# Designing a minibinder against TorS

The target is the TMAO reductase system sensor TorS from Thalassobacter, possibly a single domain of it.

Target sequence: MIDWDRVAELRDEIGAEDLATVIEMFLEEVAEKLQEVMDGSSKAALSEDMHFLRSSALNIGFLKLAEMCAAVEEKAGVGHLNADIAAISACYEASAKELREHEGIRAA

Starting binder sequence: MSREERIAALKAKIGRYEKYEPIALKIRNAEEAKANDPNAPDPPRARGPFRDAREEFDHVSRKLPELKAELREVQAQ

Predicted structure:
């Protein structure tokens, strides 16, 4: 689920071209972090990684992704992680696809 | 990853961050202005958009010099 009011607000603030840059940067950062978490190469604690992802997601309006990251951040102290990370990755892919296919953003 | 591949990846990431940094600043300034606008429905000082924009810019500001330093270290190897 995407907060389309937030996306529209960003577009109004910075313009469609800059919004496309923001989206590209966000999607690449999330993909890189998720890969690092999944393959065990992340140098940060999982709770720190999830806090970063949640904050970035809220900034651009990926509400569902932010909720899932917050849930994993809370669970990081109890060790239930592999299925949760896969679900976050699936949510990221679905949200990214929805955002890119919503051409009302004007960037593409 | 070979040394050349690592250098190329760092340069690409630095390029993305450099393109993004002034935009992240623009967003932070816009959200800050909303927080200080006496005519806004509520100052969004503690709300998600302002906090998130501030955290995002702070991340970019810290990360960019770190990436550049890492590139210099790899190039010196």

Every structure and outcome here comes from a computer prediction rather than a laboratory measurement.

## The charged patch and the nonpolar surface

Q: Round 1 makes the substitution P49D in the binder's second helix. How does it fare?

A: The calculation strongly favors it, and it becomes the parent sequence, the design on which further substitutions are made. Pro49 has no stable contact, whereas Asp49 forms a salt bridge with target Arg6, despite lying near target Glu9. Binder Arg45 also pairs with target Asp3. These new charge pairs probably contribute to the gain.

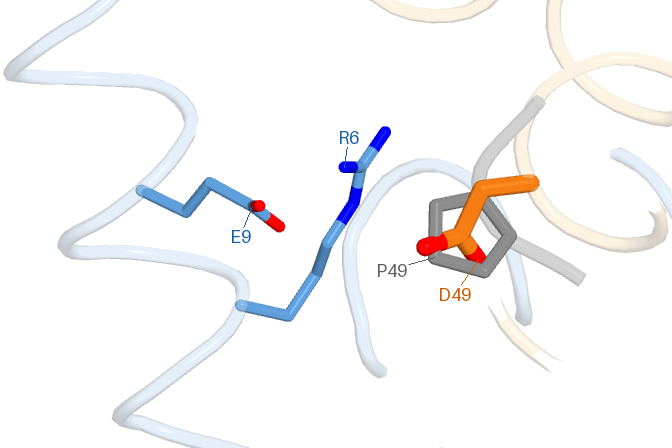
P49D beside target Arg6 and Glu9, with the old side chain gray, the new one orange and target residues blue. The close-ups each come from a single predicted structure, whose polar contacts are dashed; a bond that most other predictions lack is treated as absent in the text.

Q: What happens with E31V and H59R in round 2?

A: The pair is strongly disfavored. Val31 cannot keep Glu31's salt bridge to target Arg6. His59 hydrogen-bonds to target Glu29 and rests against Phe52, while Arg59 only grazes target Met25 and Glu29. Either loss could be responsible.

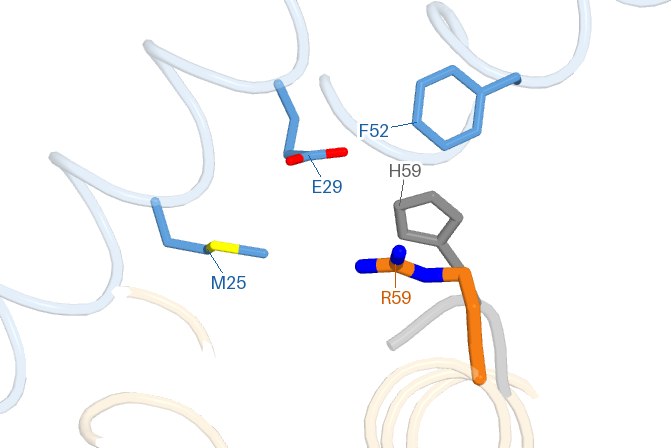
H59R with target Met25, Glu29 and Phe52.

Q: Round 3 tries I23K in the first helix. What is the result?

A: It is disfavored by the calculation. Ile23 lies against target Ile14, Asp18 and Thr21. Lys23 adds a salt bridge to Asp18 and a hydrogen bond to Ile14's backbone, but the binder shifts, and its Ile27 leaves target Leu10 and Ile14. Lost nonpolar packing may outweigh the polar gains.

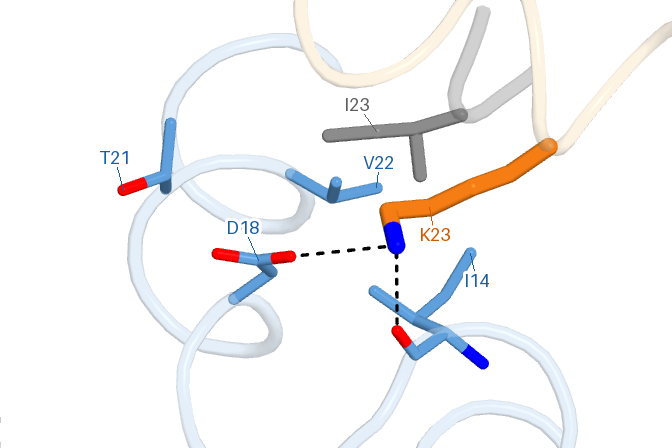
I23K with target Ile14, Asp18, Thr21 and Val22.

## Along the second helix

Q: How does D52E do in round 4?

A: It is neither favored nor disfavored, so the parent sequence stays. Like Asp52, the longer Glu52 contacts target Ser55 and Leu58, and it adds a salt bridge to Arg54 and a backbone hydrogen bond with Asn59. The extra contacts bring no evident benefit.

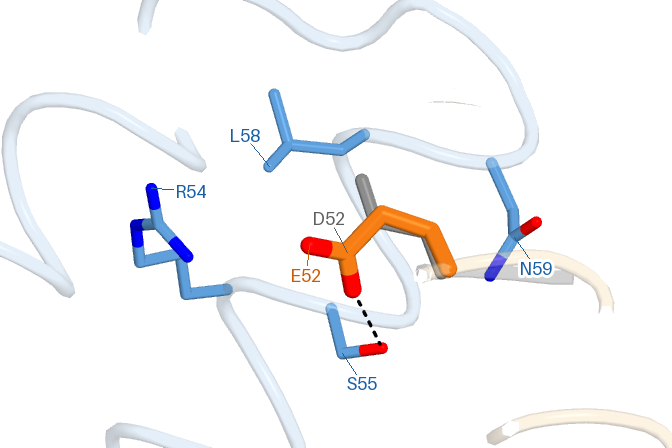
D52E with target Arg54, Ser55, Leu58 and Asn59.

Q: What do A30L and E56R bring in round 5?

A: The calculation is indifferent, and neither is kept. Leu30 touches target Glu13 as alanine does. Arg56 turns a like-charge approach to target Glu29 into a salt bridge and hydrogen-bonds to target Ser56. The contacts do not explain why this fails to help.

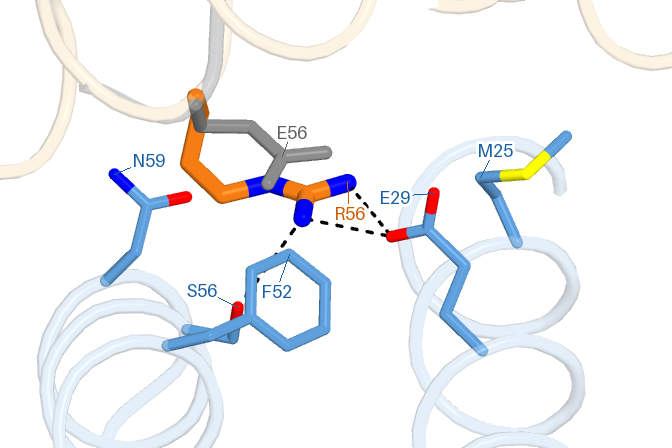
E56R with target Met25, Glu29, Phe52, Ser56 and Asn59.

Q: And R45K, in round 6?

A: The result is about even, and Arg45 stays. The shorter lysine loses the salt bridge to target Asp3 and just brushes Glu9, suggesting that this bridge is dispensable.

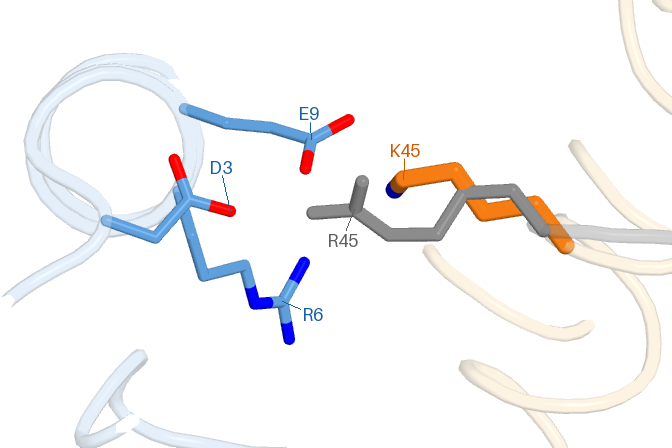
R45K with target Asp3, Arg6 and Glu9.

## Along the first helix

Q: Round 7 combines I23K with A24I. What follows?

A: The combination is favored and becomes the parent sequence. Lys23 pairs with target Asp18 and lies along Thr21 and Val22. Ile24 reaches target Phe26, where Ala24 has no lasting contact, and binder Ile27 gains target Val22. Since I23K alone is disfavored in the same parent sequence, A24I makes the difference, perhaps by steadying the helix with nonpolar bulk. Whether the lysine helps is untested.

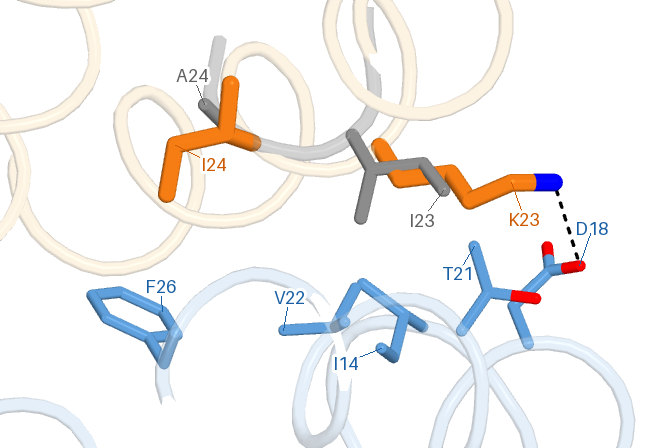
I23K and A24I with target Ile14, Asp18, Thr21, Val22 and Phe26.

Q: How do R16T and K23Q compare with the parent sequence in round 8?

A: The calculation disfavors them heavily. Thr16 touches target Met25 instead of pairing with Glu28, and Gln23 stays beside target Asp18 without a salt bridge. Removing two positive charges opposite an acidic surface is a plausible cause, though their shares cannot be separated.

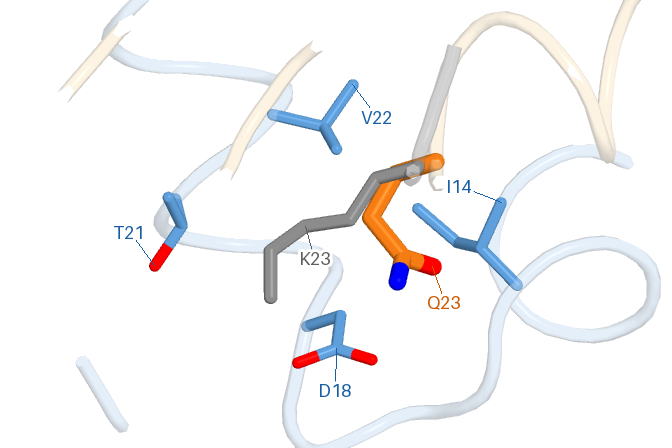
K23Q with target Ile14, Asp18, Thr21 and Val22.

Q: Round 9 introduces R16L and K34Y. What is the outcome?

A: They are strongly disfavored. In the parent sequence, Arg16 pairs with target Glu28, and Lys34 with target Glu9 and Glu13. Uncharged replacements cannot form these bridges, but the variant cannot be placed reliably on the target, so its contacts are unknown.

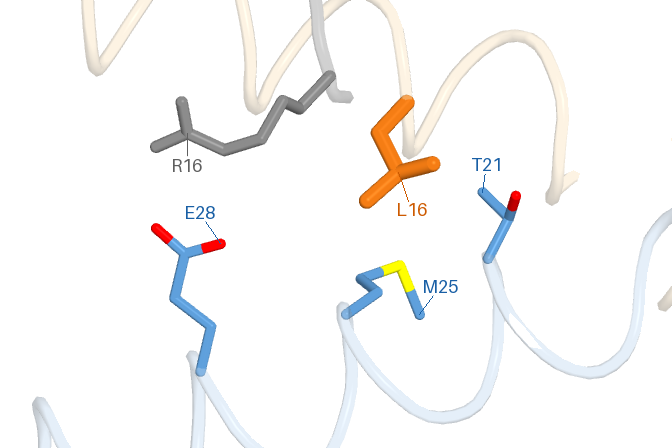
R16L with target Thr21, Met25 and Glu28.

Q: What about K13R and Y20R in round 10?

A: This pair is disfavored by a wide margin. Binder position 13 switches from target Glu32 to Glu36. Tyr20 covers target Val22 and Met25, whereas Arg20 leaves Val22 and forms salt bridges with Glu28, Glu29 and Glu32. Binder Tyr17, Lys26 and Ile27 also lose nonpolar contacts, for which the added charge pairs apparently cannot compensate.

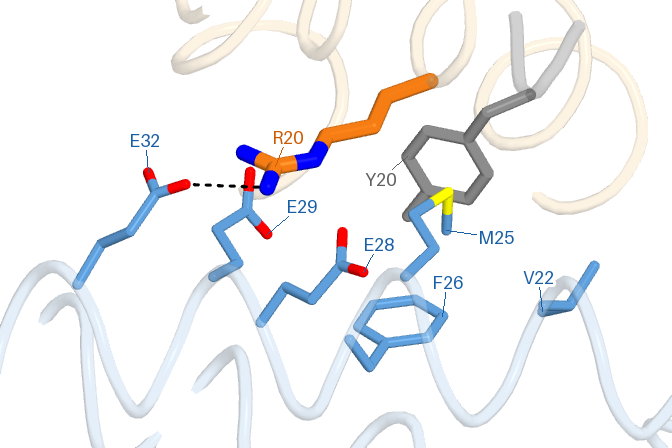
Y20R with target Val22, Met25, Phe26, Glu28, Glu29 and Glu32.

## Charged positions across both helices

Q: In round 11, K13R comes with E55Q. How does that go?

A: The calculation strongly disfavors the variant. Arg13 keeps the salt bridge to target Glu32, and Gln55 keeps the hydrogen bond to target Ser55 while losing the one to His51. So modest a change in contacts does not readily explain the drop.

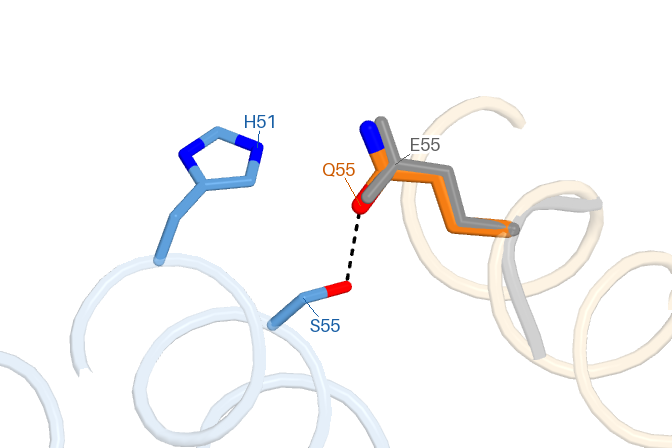
E55Q with target His51 and Ser55.

Q: What do K26H and E56Q do in round 12?

A: Together they are sharply disfavored. His26 stays against target Ile14 and adds a hydrogen bond to Glu13's backbone. Gln56 stays against target Phe26, sheds the like charge near Glu29 and hydrogen-bonds to target Ser56. These apparently benign contacts leave the result unexplained.

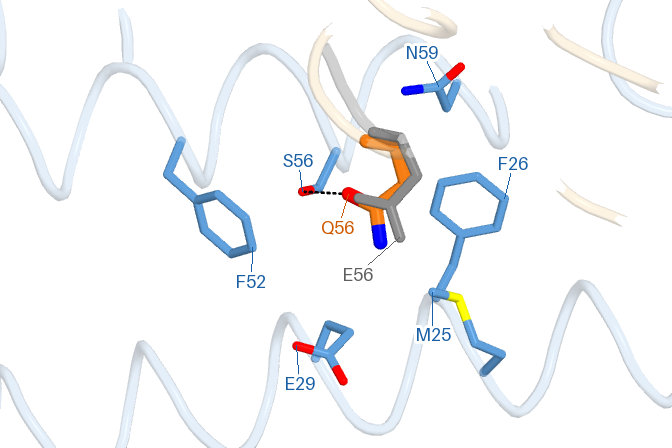
E56Q with target Met25, Phe26, Glu29, Phe52, Ser56 and Asn59.

Q: Round 13 tests R28K and E55D. Where does it land?

A: It comes out roughly level, and the parent sequence stands. Binder position 28 has no stable target contact either way. The shorter Asp55 loses the hydrogen bonds to target His51 and Ser55 at little apparent cost. The drop in round 11 may therefore reflect the lost negative charge or K13R.

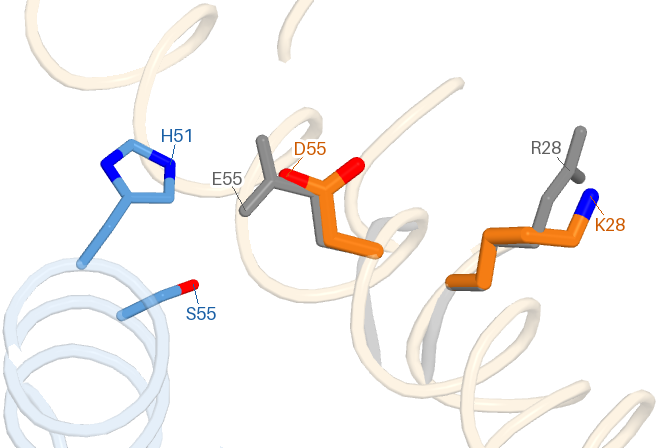
E55D and R28K, with target His51 and Ser55.

Q: How do K26I and E31T fare in round 14?

A: They are heavily disfavored by the calculation. Ile26 only skims target Ile14, on which Lys26 rests, and Thr31 loses the salt bridge to target Arg6. Binder Ile27 also leaves target Val22. This echoes round 2, though neither round isolates Glu31.

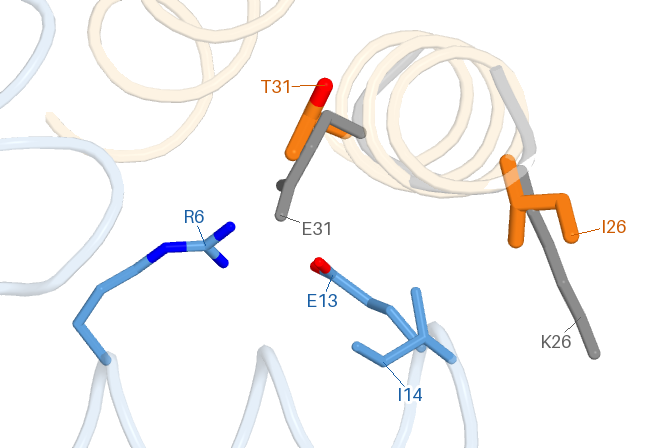
E31T and K26I with target Arg6, Glu13 and Ile14.

Q: What is the verdict on E31K and E56S in round 15?

A: The calculation disfavors them strongly. Lys31 pairs with target Glu13 in place of Arg6, while binder Ser56 still touches target Phe26 and hydrogen-bonds to Asn59. Binder Tyr17 and Tyr20 lose some packing. Every variant lacking Glu31 fares much worse, suggesting that its bridge matters, although each carries a second substitution.

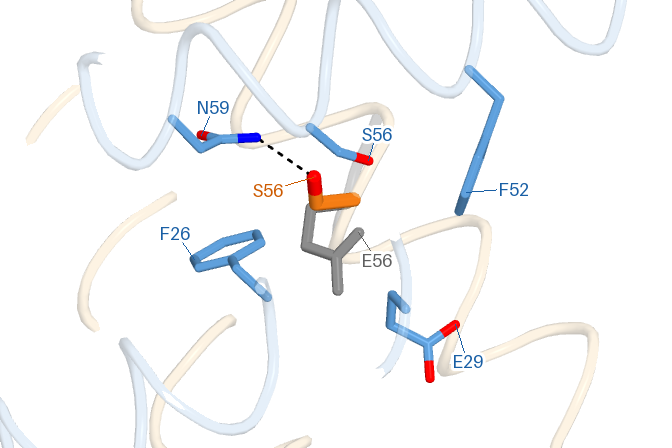
E56S with target Phe26, Glu29, Phe52, Ser56 and Asn59.

## Around target Met25

Q: Round 16 makes Y20F. What does removing the hydroxyl do?

A: The substitution is disfavored. Phe20 keeps target Met25 but trades Val22 for Phe26. Binder Tyr17 loses target Met25, and binder Ile27 loses target Val22. The hydroxyl may help position the ring, although Tyr20 shows no hydrogen bond to the target.

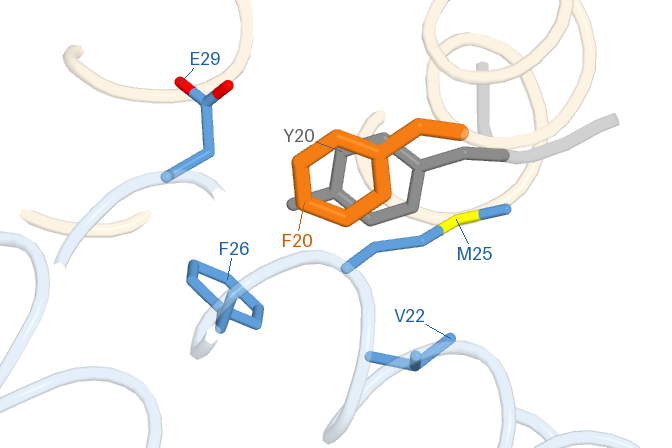
Y20F with target Val22, Met25, Phe26 and Glu29.

## The whole interface

The best design carries P49D, I23K and A24I. The calculation strongly favors it over the start, and its interface is predicted with confidence.

Final binder sequence: MSREERIAALKAKIGRYEKYEPKILKIRNAEEAKANDPNAPDPPRARGDFRDAREEFDHVSRKLPELKAELREVQAQ

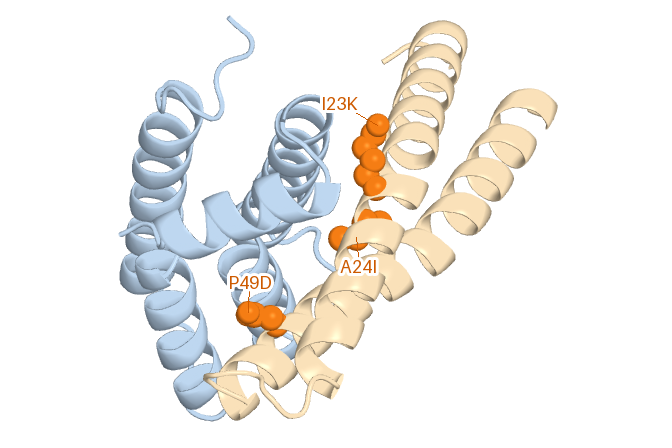
The final complex, with the target pale blue, the binder pale orange and side chains that differ from the start as orange spheres.

The predictions favor a first helix with a nonpolar center: tyrosines at binder positions 17 and 20 over target Met25, Ile24 against target Phe26, and Ile27 against target Leu10, Ile14 and Val22. Around this center, binder Lys13, Arg16, Lys23 and Lys34 meet target acids, and Glu31 meets target Arg6. Support for these charges comes mostly from paired substitutions.

On the second helix, the predictions favor aspartate over proline at position 49, although its bridge to target Arg6 is absent from the final model. Either acidic side chain is tolerated at binder positions 52 and 55, near target Ser55, and binder His59 covers target Phe52.

The predictions argue against stripping the first helix's charges, replacing its Tyr20, or gaining salt bridges at the expense of nonpolar packing.